User: What surface does this nanobody cover on its target, a bacterial GreA/GreB transcription elongation factor N-terminal domain-containing protein?

Target: MPPKFEGGFLKSMDPKKLKVEKLKMWNENLAKLEEQLVVVQHKKGAAAQEGDLSENAAYTMAIEDAETLRVQIDQVKKIISDIEKS

Starting nanobody: QVQLQESGGGLVQAGDSLRLSCAASGRTFSIYLMGWFRQAPGKEREFVAGINVKRGRTHYADFVKGRFTISRDNVKNTVYLQMNSLKPEDTAVYYCAAKGFDPEGGIILFDGYWGQGTQVTVSS

This is the structural model for those sequences.
Amino acid sequence: MPPKFEGGFLKSMDPKKLKVEKLKMWNENLAKLEEQLVVVQHKKGAAAQEGDLSENAAYTMAIEDAETLRVQIDQVKKIISDIEKS
Amino acid sequence: QVQLQESGGGLVQAGDSLRLSCAASGRTFSIYLMGWFRQAPGKEREFVAGINVKRGRTHYADFVKGRFTISRDNVKNTVYLQMNSLKPEDTAVYYCAAKGFDPEGGIILFDGYWGQGTQVTVSS
């Protein structure tokens, strides 16, 4: 068994260390969401170049994806802010 | 872990109406898009209609605009496809699909979740 993977994951008993680990995890999640938004915005731009935007399902679905990601990003930012204040 | 269960397909005549249903179960909170695709024999699967199940915004392929209506029952986690003025060209297996996000903070940009399909046959 490789205990270092599990030890690093489960080690924090100290409230200050737990806060730091939680912030690290949520900041990593935020970075993933922001990367996904970049990908979705690229897909939206590529679909828009095909012309008929109102009938382009790829374009309209990319809009839904981007709007969902923005809501998720805002929620994660609030979580991070709340943890920082605690 | 979302399961999609379709119903409402069948054999109808040109000009008839049919209503398809798709019930979602499992981790349905994470779903933000649901919709319908169809596949006729020898053809590629094509988008029919979609709905953002959080905001209610709808999307339609050009070929069905004005004839089909997608809607959602938020209490039942079910979407419906009301198909009016059916044509023989609408004959296909209709698939329900859903797209969701990972609740651990990411959007899941994979193929999504798919039902097994329901046959719609429109005779001339």

Expert: It covers a mostly helical face, where the target's acidic E64, D65 and E67 lie between hydrophobic M61 and L69. Every structure and outcome here is computed rather than measured. Numbering runs sequentially along each chain, without an antibody scheme. Each round mutates the best binder so far, called the reference.

User: Binder L33, in CDR1, rests against target M61 and E64. Would L33->Y hurt predicted binding?

Expert: No, it is expected to hold steady, so leucine stays. The tyrosine only grazes M61, and binder H59 loses its hydrogen bond to E64.

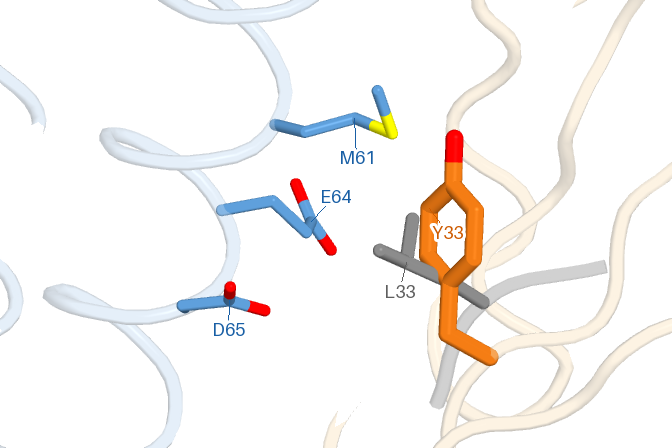
L33->Y near target M61, E64 and D65, with the old side chain gray, the new one orange and target residues blue. The close-ups each come from a single predicted structure, whose polar contacts are dashed; the text counts only contacts that most of the models share.

User: With L33->R at that same spot, is modelled binding tightened or loosened?

Expert: Tightened, by the look of the prediction, and this becomes the reference. Arginine still lies against target M61 and adds salt bridges to E64 and D65. Its long stem probably stands in for leucine while its charge complements the acids.

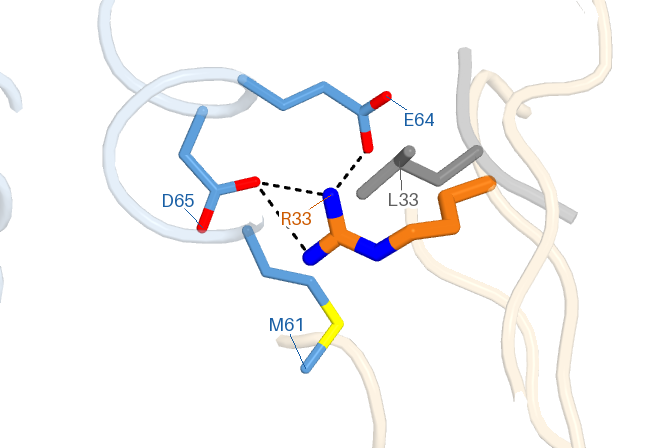
L33->R near target M61, E64 and D65.

User: In CDR1, Y32 hydrogen-bonds to target D65 and touches T68; in CDR3, I107 touches target Q36. Does Y32->H/I107->S enhance predicted affinity?

Expert: No, predicted affinity is diminished. Histidine keeps T68 but loses the D65 bond, serine finds no lasting contact, and the binder shifts. Either mutation could be responsible.

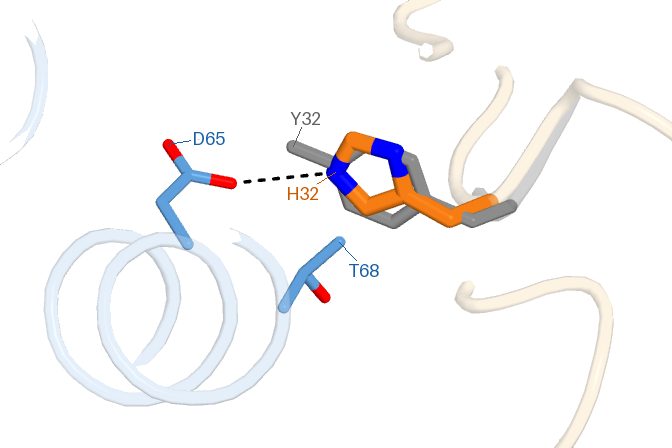
Y32->H near target D65 and T68.

User: In CDR2, R55 forms a salt bridge with target E67, while R57 grazes target T60 and E64. Would modelled binding suffer with R55->V/R57->K?

Expert: No, it should hold steady, as predicted structures go, and the reference stands. Valine gives up the bridge and lysine just brushes E64, suggesting that pairing with E67 is dispensable.

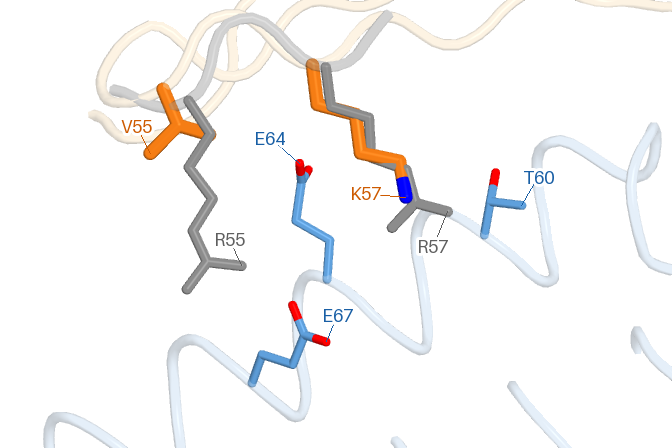
R55->V/R57->K near target T60, E64 and E67.

User: Y32->F removes the binder hydroxyl that bonds to target D65. Is predicted binding tighter or looser?

Expert: Seemingly neither, so tyrosine stays. Phenylalanine lies against target D65 and T68, and binder R57 gains a salt bridge to target E64. The ring may matter more than its hydroxyl.

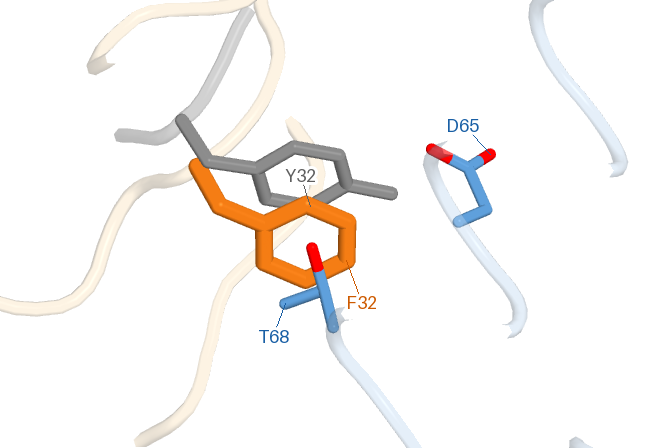
Y32->F near target D65 and T68.

User: In CDR3, I107 touches target Q36 and L109 has no stable partner. Does I107->L/L109->E raise computed affinity over the reference?

Expert: No, it is computed to be comparable, and neither is kept. The new leucine meets target L69 and bonds to Q36 through its backbone. The glutamate hardly reaches target K43, probably too little for useful charge pairing.

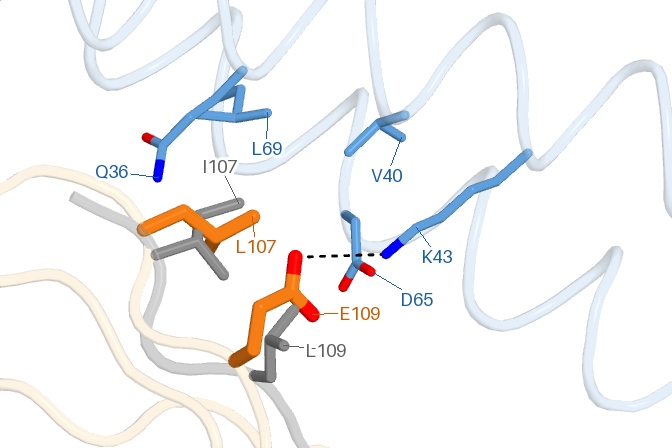
I107->L/L109->E near target Q36, V40, K43, D65 and L69.

User: N52, in CDR2, sits against target E64 and hydrogen-bonds to it. Would predicted binding suffer with N52->Y?

Expert: Yes, it is expected to suffer. Tyrosine contacts target M61, E64 and D65, bonding to D65 and the M61 backbone. However, the binder shifts, and its R33 and H59 lose their polar links to E64. The bulky ring seems to disrupt more than it adds.

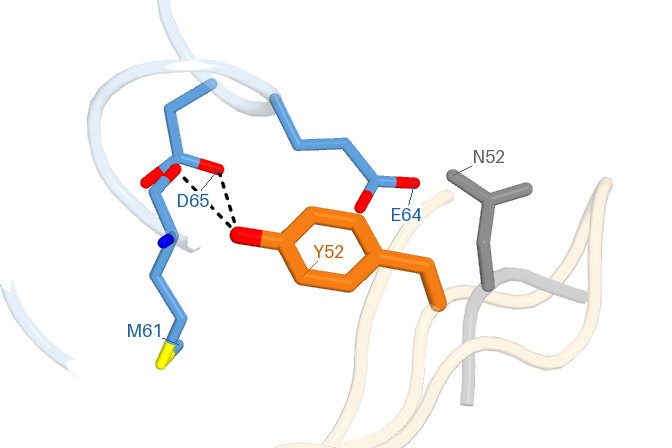
N52->Y near target M61, E64 and D65.

User: G106, in CDR3, makes no consistent contact. Does G106->L tighten or loosen modelled binding?

Expert: Apparently neither, so glycine remains. Leucine reaches target W26, and binder I108 meets target L69. These contacts don't explain the lack of gain.

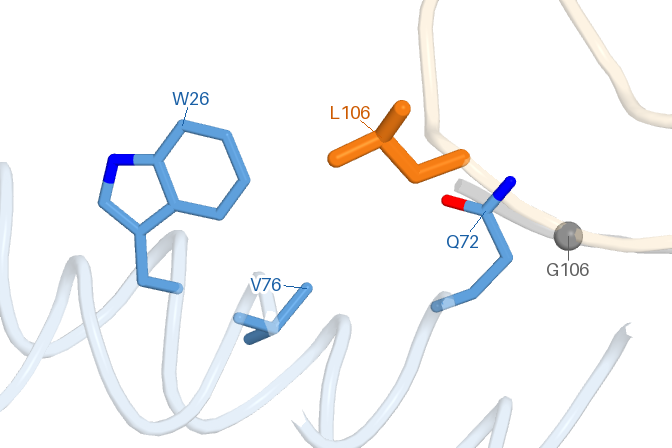
G106->L near target W26, Q72 and V76, with the old binder overlaid on the new pose.

User: Does N52->R, replacing that hydrogen-bond partner of target E64, enhance predicted affinity?

Expert: No, the prediction is weaker. Arginine touches E64 without bonding to it, and the binder moves. Its Y32 and H59 lose hydrogen bonds to target D65 and T60, and its K99 approaches the target's similarly charged K43. Fit probably outweighs charge at this position.

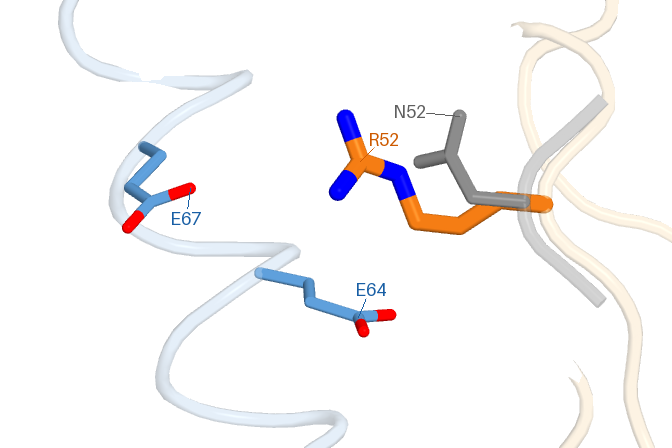
N52->R near target E64 and E67.

User: H59, in CDR2, hydrogen-bonds to target T60 and E64 and touches M61. K99, in CDR3, forms a salt bridge with target D65. Would H59->V/K99->Y hurt modelled binding?

Expert: Yes, it is predicted to suffer badly. The binder can't be placed reliably, so its new contacts are unknown. Losing both sets of polar interactions is a plausible cause, though their shares can't be separated.

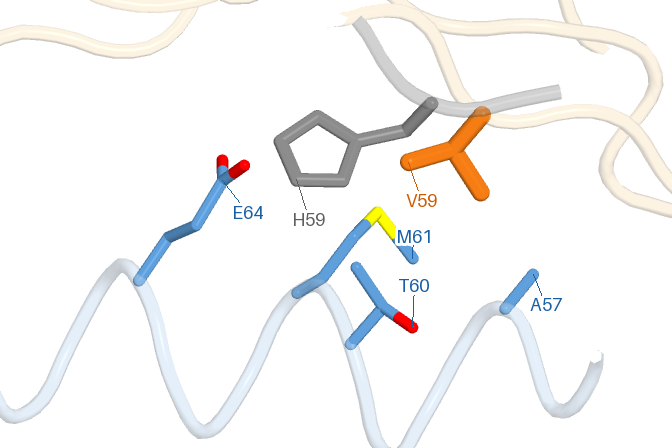
H59->V near target A57, T60, M61 and E64.

User: Binder Y32 contacts target D65 and T68, while binder G106 has no partner. With Y32->H/G106->Q, is predicted binding tightened or loosened?

Expert: Loosened, going by the prediction. Histidine keeps only T68, glutamine makes a backbone hydrogen bond to target N29, and binder N52 leaves target E64. Both histidine variants fare worse, which casts suspicion on Y32->H without isolating it.

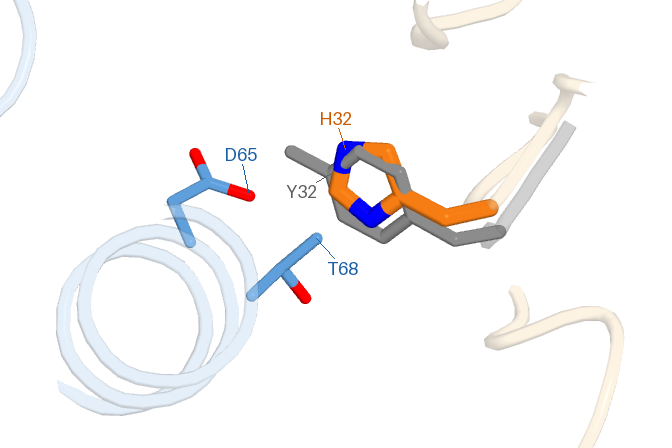
Y32->H near target D65 and T68.

User: Binder R33 touches target M61 and pairs with E64 and D65; D111, in CDR3, has no regular contact. Does R33->N/D111->Q improve computed affinity?

Expert: No, computed affinity falls. Asparagine only skims E64, and glutamine finds no partner. The lost salt bridges are the likeliest cause, although D111->Q could contribute.

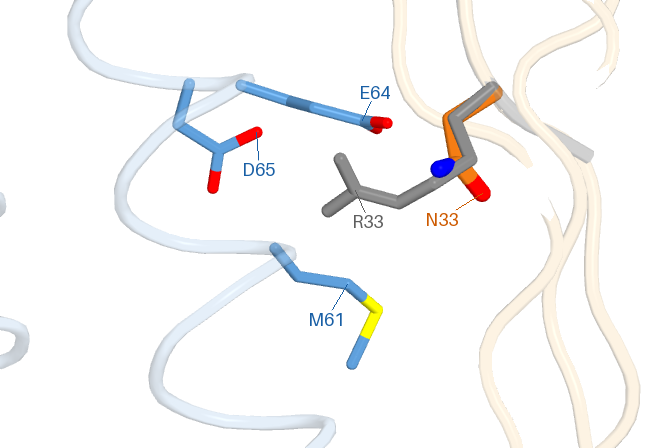
R33->N near target M61, E64 and D65.

User: Neither F110 nor G112, in CDR3, holds a contact with the target. Would predicted binding suffer with F110->M/G112->E?

Expert: No, it is actually expected to improve, and both join the reference. Methionine settles against target D65 and L69, with a backbone hydrogen bond to Q36. Binder L109 now meets target K32 and L33, while the glutamate stays unengaged. Flexible methionine may help the loop seat, but neither mutation is tested alone.

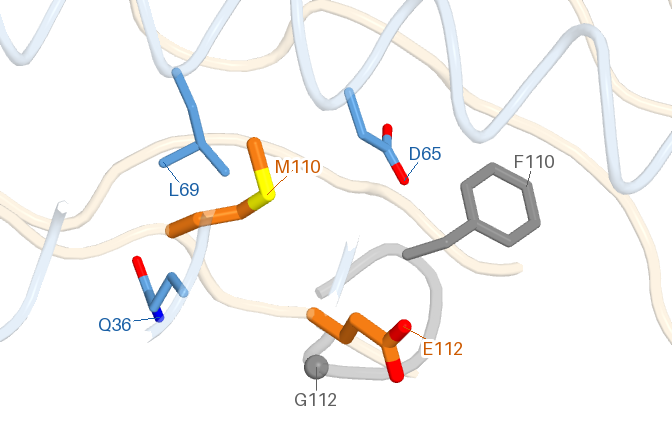
F110->M/G112->E near target Q36, D65 and L69, with the old binder overlaid on the new pose.

User: N52->H/M110->V replaces that methionine and the asparagine bonded to target E64. Is modelled binding tighter or looser?

Expert: Much looser in the prediction. Histidine touches E64 without the hydrogen bond, and valine keeps target Q36 and L69 but loses D65. Either loss, or both, may account for it.

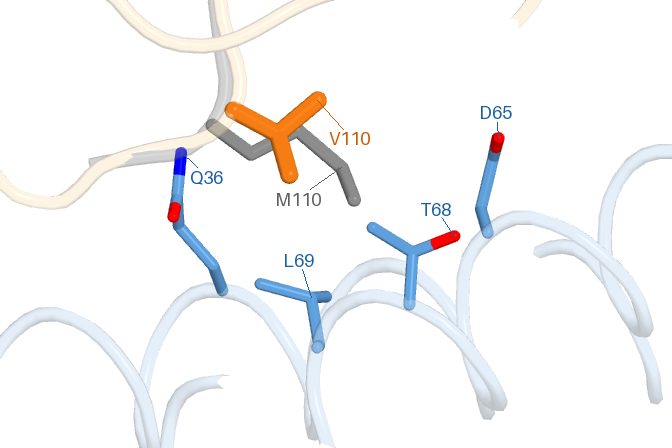
M110->V near target Q36, D65, T68 and L69.

User: Binder I107 now only brushes target N29. Does I107->G enhance predicted affinity?

Expert: No, the prediction is comparable, so isoleucine stays. The glycine and binder I108 make backbone hydrogen bonds to target Q72, while binder Y32 and F101 lose packing against target D65 and L69, respectively. This side chain seems to contribute little.

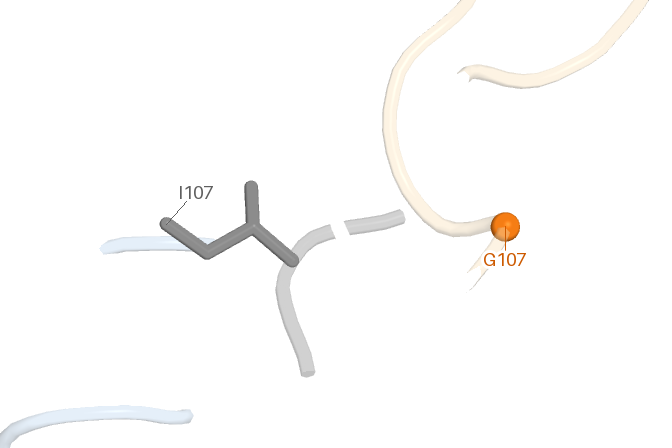
I107->G with the old binder overlaid on the new pose and no target residue near enough to draw.

User: F101, in CDR3, lies across target T68, L69 and Q72. Would modelled binding suffer with F101->E?

Expert: Yes, the predicted loss is large. Glutamate keeps T68 and hydrogen-bonds to Q72, but leaves L69. It probably sacrifices hydrophobic packing while bringing negative charge toward an acidic face.

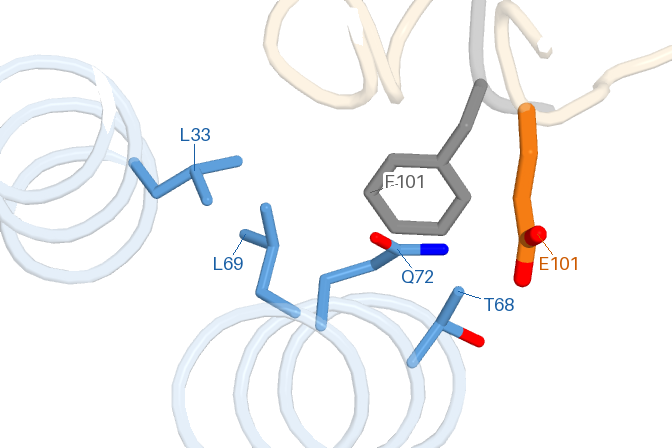
F101->E near target L33, T68, L69 and Q72.

User: Which design comes out best overall?

Expert: The one carrying L33->R/F110->M/G112->E. It is predicted to bind far better than the start, with moderate confidence in the modelled interface.

Its sequence: QVQLQESGGGLVQAGDSLRLSCAASGRTFSIYRMGWFRQAPGKEREFVAGINVKRGRTHYADFVKGRFTISRDNVKNTVYLQMNSLKPEDTAVYYCAAKGFDPEGGIILMDEYWGQGTQVTVSS

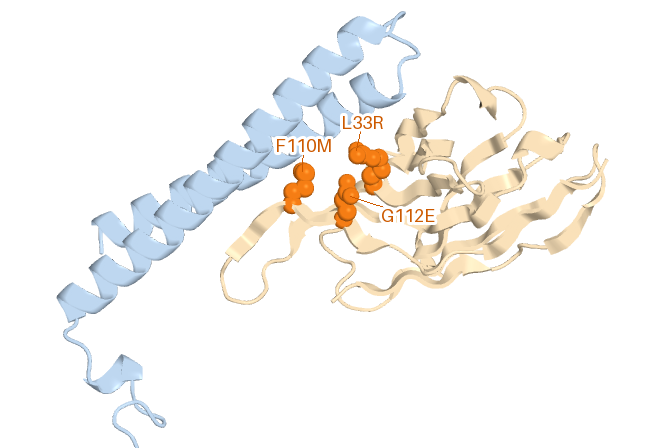
The final complex, with the target pale blue, the binder pale orange and side chains that differ from the start as orange spheres.

User: What does this target want from a binder?

Expert: The predictions favor positive charges and hydrogen bonds fitted closely around target E64 and D65. On the binder, that means arginine at 33, compact asparagine at 52, and probably H59 and K99, which are tested only together.

Near target T68 and L69, they favor packing: binder F101, tyrosine or phenylalanine at 32, and M110, whose benefit is seen only alongside E112. Binder positions 55, 57, 106, 107 and 109 tolerate some changes without gain.

They disfavor bulkier residues at 52, even a positive one, glutamate at 101, replacing H59 and K99 together, and probably histidine at 32 or a short polar side chain at 33.